Substitutions in a nanobody against a Giardia EVE domain protein

The target is an EVE domain-containing protein from Giardia intestinalis. Its site consists of a helical surface, where nonpolar side chains lie among charged ones, and an adjoining loop rich in acidic residues.

Target sequence: MFSTSDALDMGADTQLSGIRTDLINAMNAKPRYILKTNANMVSFKDILKASEQDGSYMYAGITKPADRVLVSRLQLHDQALLIHSAPARMAGAHAIVEVAGRPQAYFDLSLRRQAHRVPLRYIRTLQRVIPLKLLVQVGRELEIELFSEKRRLTIDQITEAQFMALLKLEESREEVDDEATKPSDSSSHSDINY

Starting nanobody: QLQLQESGPGLVKPSETLSLTCTVSGGSITSGGYYFGWIRQPPGKGLEWIGDIFNGRYAIYNPSLENRVTISVDTSKNQFSLKLSSVTAADTAVYYCARNPLLGLSPLDFDVRGQGTLVTVSS

Modelled complex:
Amino acid sequence: MFSTSDALDMGADTQLSGIRTDLINAMNAKPRYILKTNANMVSFKDILKASEQDGSYMYAGITKPADRVLVSRLQLHDQALLIHSAPARMAGAHAIVEVAGRPQAYFDLSLRRQAHRVPLRYIRTLQRVIPLKLLVQVGRELEIELFSEKRRLTIDQITEAQFMALLKLEESREEVDDEATKPSDSSSHSDINY
Amino acid sequence: QLQLQESGPGLVKPSETLSLTCTVSGGSITSGGYYFGWIRQPPGKGLEWIGDIFNGRYAIYNPSLENRVTISVDTSKNQFSLKLSSVTAADTAVYYCARNPLLGLSPLDFDVRGQGTLVTVSS
Repeated sequence: MFSTSDALDMGADTQLSGIRTDLINAMNAKPRYILKTNANMVSFKDILKASEQDGSYMYAGITKPADRVLVSRLQLHDQALLIHSAPARMAGAHAIVEVAGRPQAYFDLSLRRQAHRVPLRYIRTLQRVIPLKLLVQVGRELEIELFSEKRRLTIDQITEAQFMALLKLEESREEVDDEATKPSDSSSHSDINY
Repeated sequence: QLQLQESGPGLVKPSETLSLTCTVSGGSITSGGYYFGWIRQPPGKGLEWIGDIFNGRYAIYNPSLENRVTISVDTSKNQFSLKLSSVTAADTAVYYCARNPLLGLSPLDFDVRGQGTLVTVSS
């Protein structure tokens, strides 16, 4: 909403405009997230269904220490790109979800350990699934820690620029190398001319 | 130092297909961290993004052109190509191939651009 150009709407001089622009940019900077799930346990369809029926889906059982710290800092309306790591037929980015309430620490009786849970709300399904292989390739080039080989995170905070770069892939389509195979009327089965 | 060079016919008849090739030297078209793609500048107008391809395989096109445009790659020649079908006089422009970082804020945030080649659509 606010941008560098919006600083001029207030009629401030150059010095005040520069300071105000920095403050506006800091206030408008929003953290973005990636949430990775196994679709056999929690799929984007489960979150959609619960969001339609109950207003939110309680995403629970978050036990890894790094994930719990990050989850404890989530705020209402924080958005995440929802990706599935498994099964293979579901692997990739499927949806955008948002934080729908305050994260909670709790003792998970079935896991017998401290955990976090957070209500999530479904925002939208992507126009097409972004394949996991492509996500990993781009994510590593963007230096996103969740896609690194060294970390086994399920939740990661990323910048707005990284989030938008990943979302660009929603519009991508796979193209075939034009010169990799010779199209051929020379196949042995043809009654086509020469 | 990476360089981009456009090649192809400078004159195309209406309703035919405009076809250009970009040859990349000093780097690979499958380099991570970058899109490779096409932009154009019609006479007296600003730059217009046509489309990009990532990793030699995944393309994103300007929605206003996407039903007429294909970007393709020949990795063995380190080249990528533009095909724009059903051209009209409105497609007359200087065409540039370009490299754009993945974190670019817009499709026109290229960091390397070719010299450009004028393509005129005329009978």

Every structure and every effect on binding described here comes from computation rather than experiment. Numbering is sequential along each chain and follows no antibody scheme. Substitutions are always in the 123-residue binder, so higher numbers always denote the target.

Initially, the binder's CDR2 pairs backbone to backbone with target R173 and E175, while CDR1 and CDR3 meet the helices. Each candidate is made from the working design, the best so far, and compared with it.

The first candidate, Y58F, removes the hydroxyl from a CDR2 tyrosine lying against target L134 and E174. Predicted binding goes down, and Y58 stays. The candidate has no reliable pose, so its contacts cannot be read. The hydroxyl may suit this boundary between nonpolar and charged surface.

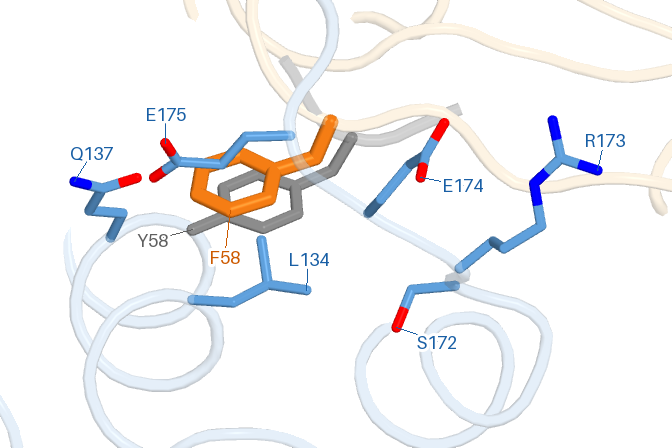
Y58F near target L134 and E174, with the old side chain in gray, the new one in orange and target residues in blue. Dashes in these pictures mark polar contacts in a single prediction; some don't hold up in repeat predictions, and the text doesn't count them.

I60S replaces a CDR2 isoleucine that rests on target K168, E171 and S172. The substitution is predicted to be strongly affinity-reducing and is dropped. No dependable complex emerges. Serine is probably too small and polar to cover the carbon-rich stems of the lysine and glutamate.

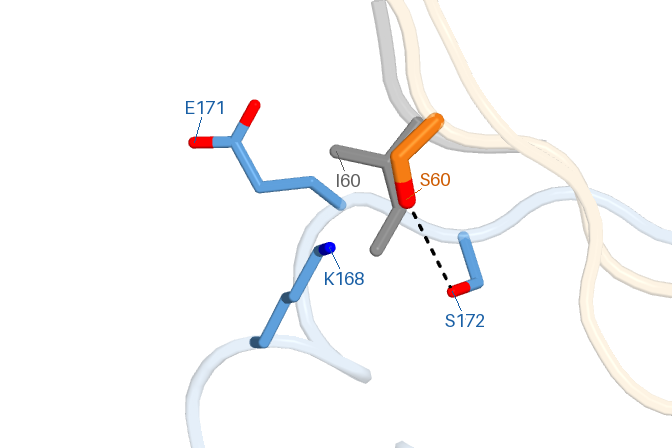
I60S beside target K168, E171 and S172.

G104A adds a methyl group at a CDR3 position with no consistent target contact. The G104A form is predicted to grip the target more tightly and becomes the working design. Alanine makes no consistent contact either, so the contacts do not explain the gain.

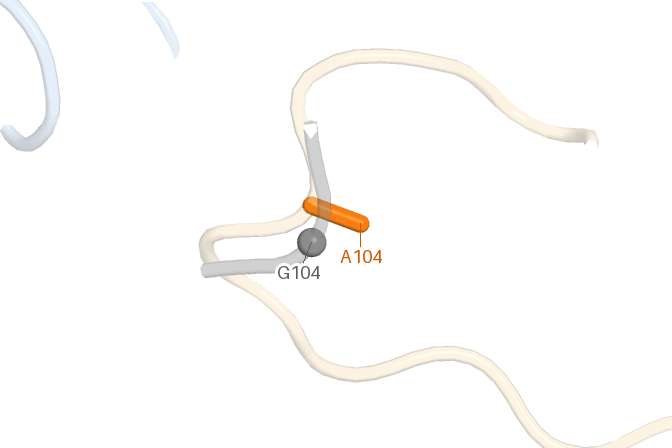
G104A, with no target residue near enough to be drawn.

R57L and Y61R come together in CDR2. Binder R57, though near target K133, forms a salt bridge with E174 and a backbone hydrogen bond with E175. Binder Y61 lies on R173 and E175 and hydrogen-bonds to the latter. The pair is expected to leave the binder holding far less tightly and is discarded. The pose is uncertain. Losing the salt bridge or placing a positive charge by R173 could each be responsible.

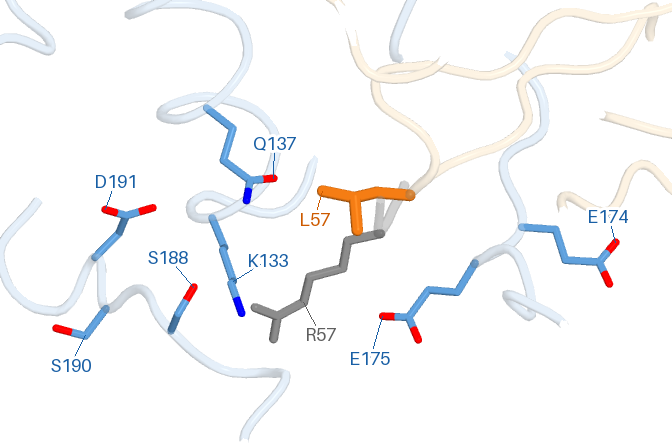
R57L among target K133, E174 and E175.

Y35T and Y58R replace two tyrosines, one in CDR1 against target K168 and the other against L134 and E174. Computed binding goes down sharply, and both tyrosines are retained. The binder cannot be placed with confidence. Lost aromatic packing is a plausible cause, although the cost cannot be divided between the positions.

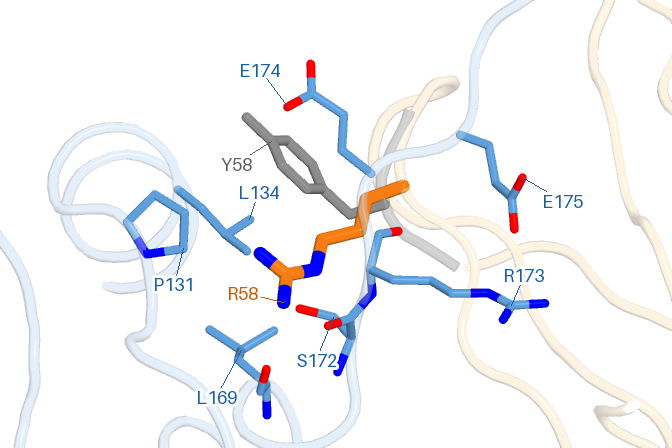
Y58R laid onto the earlier design's pose, near target L134, R173 and E174.

F54Y adds a hydroxyl to the CDR2 ring covering target L134 and V138. It is predicted to be affinity-enhancing and joins G104A in the working design. Tyrosine covers the same residues, so no new contact accounts for the gain. It may preserve the nonpolar fit while offering a polar tip to the surface around target E141.

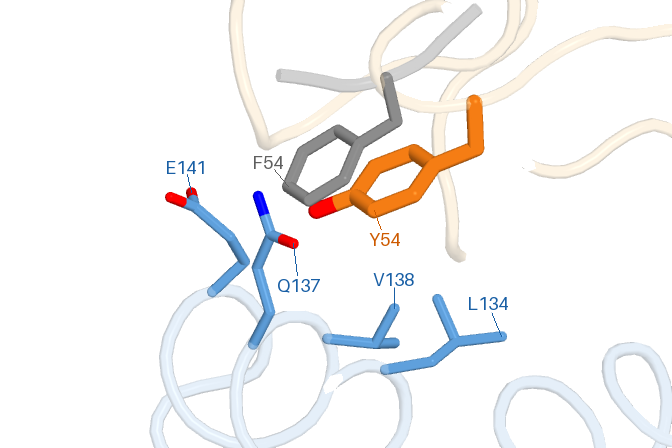
F54Y against target L134, Q137, V138 and E141.

G32H and A104D alter two peripheral residues: G32 in CDR1 grazes target E141, and A104 now grazes K168. This form is predicted to grip far less tightly and is set aside. The pose shifts, binder H32 and Y54 both touch and hydrogen-bond to E141, and binder D52 gains a salt bridge with K168. These additions do not explain a loss. Binder D104 finds no steady partner, and its charge may be costly beside the nonpolar tip of CDR3.

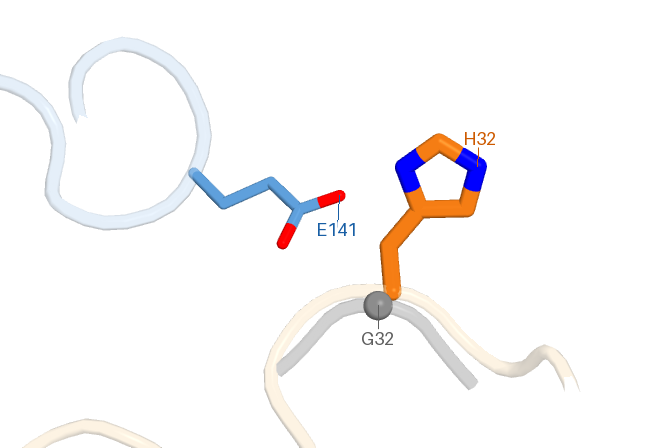
G32H beside target E141.

The next candidate combines R57K, Y58F and L108N. Binder R57 engages target E174 and E175, Y58 rests on L134 and E174, and L108 in CDR3 has no regular contact. Together they are expected to leave binding much weaker, and none is kept. K57 and F58 preserve the old contacts, but the lysine sits near the like charge of target K133. The binder also moves, gaining the D52 salt bridge with K168 while its L103 loses Q162. Even conservative substitutions may disturb a fit, though L108N could equally contribute.

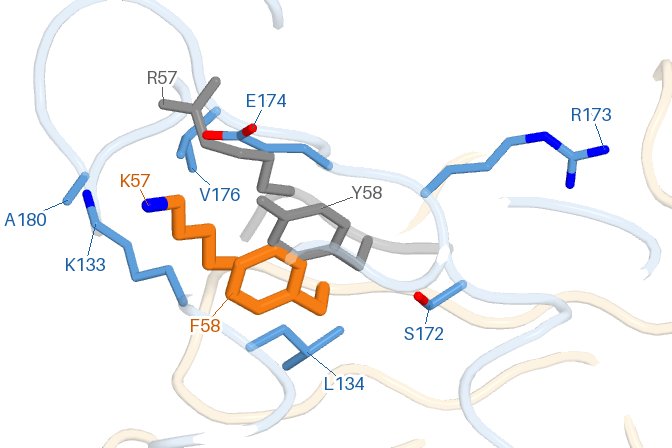
R57K and Y58F near target K133, L134 and E174.

R57Y, tried alone, replaces the arginine that lies along target E174, pairs with its charge and bonds to the E175 backbone. Modelled binding falls steeply, so arginine stays. In the shifted pose, tyrosine keeps the backbone bond but loses both the packing and the salt bridge. This suggests that backbone pairing needs the support of a side chain suited to E174.

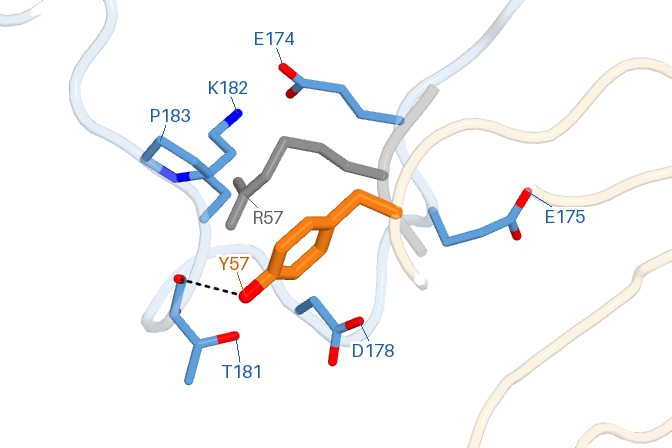
R57Y beside target E174 and E175.

Y54V and F110K change the ring over target L134 and V138 and a CDR3 phenylalanine with no lasting target contact. The combination is computed to be strongly affinity-reducing and is rejected. There is no trustworthy pose to inspect. Valine may be too short to cover the helix, or lysine may unsettle the nanobody's own packing.

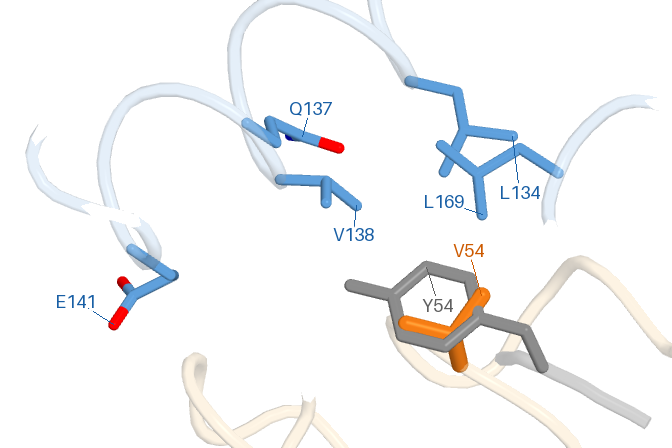
Y54V near target L134, V138 and E141.

G32H is now paired with L105F. Binder G32 only brushes target E141, and L105 in CDR3 has no stable contact. This form is predicted to hold the target less tightly, leaving the working design unchanged. H32 and Y54 again touch and hydrogen-bond to E141, while F105 gains no partner. The contacts leave the loss unexplained. Histidine is common to both candidates with G32H, but its own effect is not isolated.

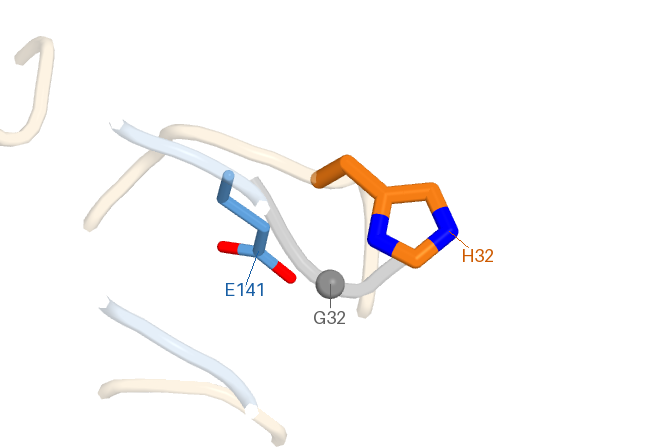
G32H next to target E141.

Y35L, R57Y and L103Q span all three CDRs. Binder Y35 lies against target K168, R57 engages E174 and E175, and L103 nestles among L142, A161 and Q162. The trio is expected to leave the binder far more weakly bound and is dropped. Its placement is unresolved. R57Y is already costly alone, and losing a ring at 35 and a nonpolar side chain at 103 may add to that.

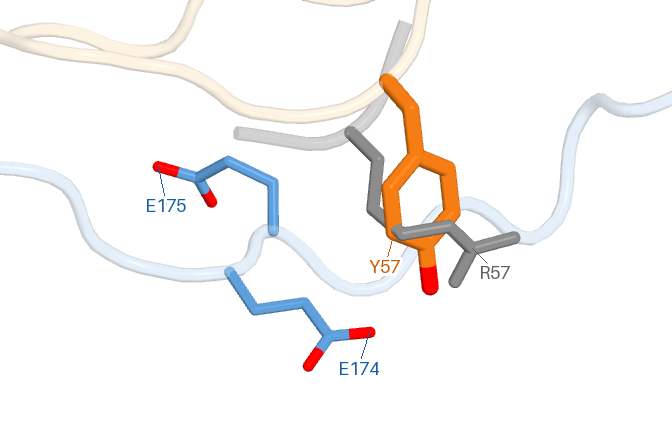
R57Y laid onto the earlier design's pose, beside target E174 and E175.

A59Q lengthens a CDR2 residue that bonds to the backbone of target R173 and touches E175. Predicted binding goes down, and alanine remains. Glutamine keeps both contacts, and binder D52 and E66 gain salt bridges with K168 and R173, respectively. However, binder Y61 no longer rests on E175, so the long side chain may interfere with nearby packing.

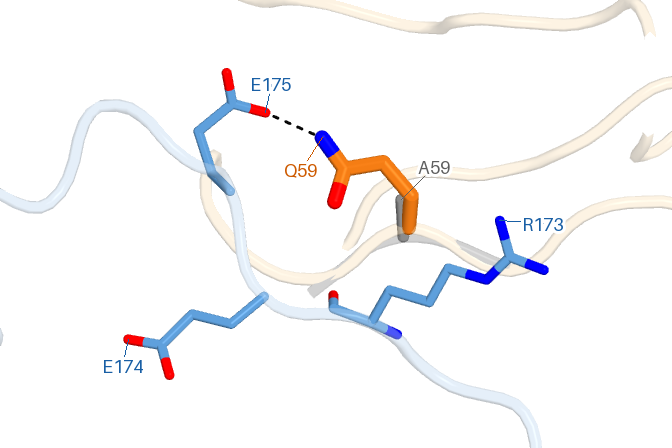
A59Q alongside target R173, E174 and E175.

Y35W and N100T change the ring against target K168 and a CDR3 residue with no persistent contact. The pair is predicted to be affinity-enhancing, and both enter the working design. W35 reaches L169 as well as K168, while T100 still lacks a steady partner. The pose adjusts, with binder Y54 touching and hydrogen-bonding to E141 and framework V73 pairing with the backbone of target D178. The broader ring plausibly covers more nonpolar surface, but this candidate cannot separate the two substitutions.

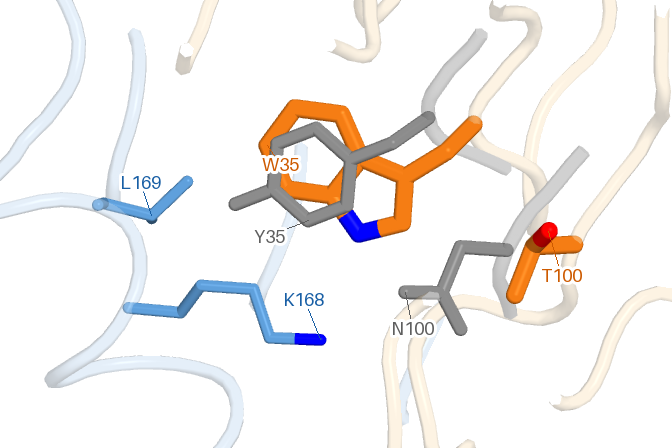
Y35W and N100T with target K168 and L169.

F36W, A59V and A104G are tried together. F36 in CDR1 has no regular target contact, A59 meets R173 and E175, and the A104 backbone now hydrogen-bonds to K168. This form is predicted to grip more tightly, and all three are carried forward. V59 keeps alanine's contacts and adds packing on R173, while W36 and G104 make no steady contact. As the pose shifts, the V73 bond disappears, and binder D74 moves away from the like charge of target E179. Compact, branched valine may suit the paired backbones better than glutamine, but the gain belongs to the set.

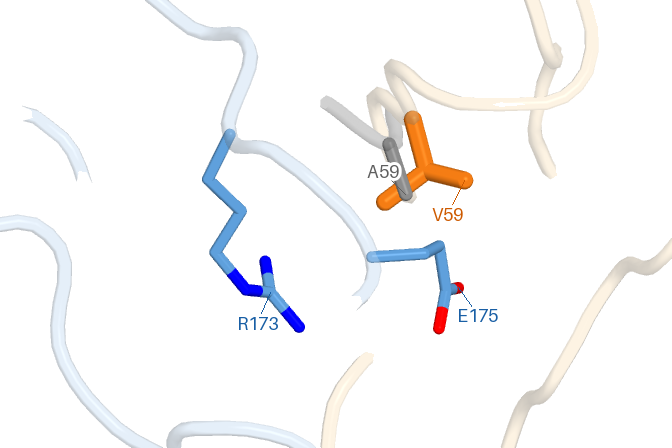
A59V against target R173 and E175.

W35Y restores tyrosine in place of the tryptophan spanning target K168 and L169. It is expected to leave the binder holding less tightly, so tryptophan stays. The pose shifts, and tyrosine keeps K168 but loses L169, while binder D52 gains its salt bridge with K168. This reversal isolates position 35 and supports the inference that the larger ring helps by reaching L169.

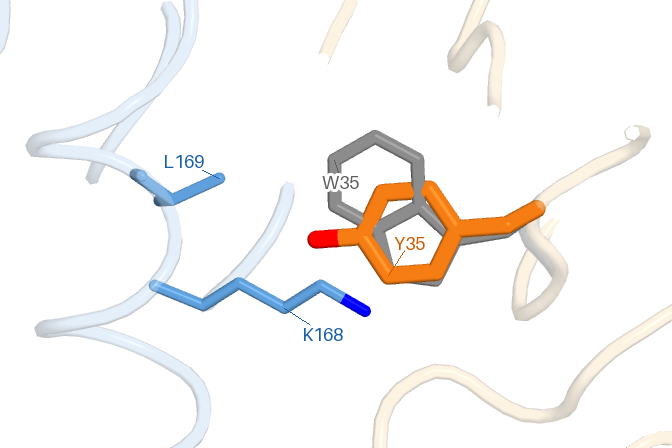
W35Y beside target K168 and L169.

The best design overall carries Y35W, F36W, F54Y, A59V and N100T, with position 104 back at glycine. It is predicted to bind far better than the starting nanobody, and its interface is modelled with confidence.

Final nanobody: QLQLQESGPGLVKPSETLSLTCTVSGGSITSGGYWWGWIRQPPGKGLEWIGDIYNGRYVIYNPSLENRVTISVDTSKNQFSLKLSSVTAADTAVYYCARTPLLGLSPLDFDVRGQGTLVTVSS

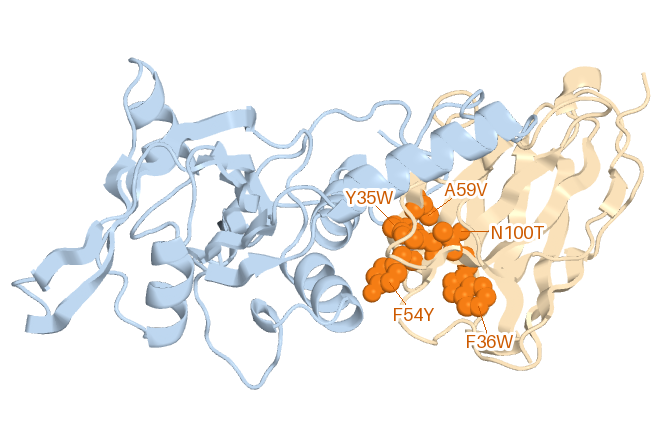
The whole final complex, with the target in pale blue, the binder in pale orange and side chains that differ from the start as orange spheres.

On the target's helices, the predictions favor broad aromatic side chains: tryptophan at binder position 35 over K168 and L169, and tyrosine at 54 over L134 and V138, with a hydrogen bond to E141. Binder G33 and N55 add hydrogen bonds to E141 and Q137, L102 and L103 cover target L142, and P107 meets target F2, although none of these is tested alone.

Along the target's loop, the predictions favor a CDR2 that pairs with the backbone and presents arginine at 57 for E174, tyrosine at 58 and isoleucine at 60. A compact nonpolar residue at 59 and tyrosine at 61 also appear suitable, with the evidence coming partly from combined substitutions.

The predictions disfavor replacing R57, a small polar residue at 60, glutamine at 59 and the combinations that strip rings from the interface. Extra polar contacts are an unreliable guide, since the salt bridge from binder D52 to target K168 is gained only in candidates predicted to bind more weakly. This target appears to want close packing on its helices and an undisturbed pairing with its loop.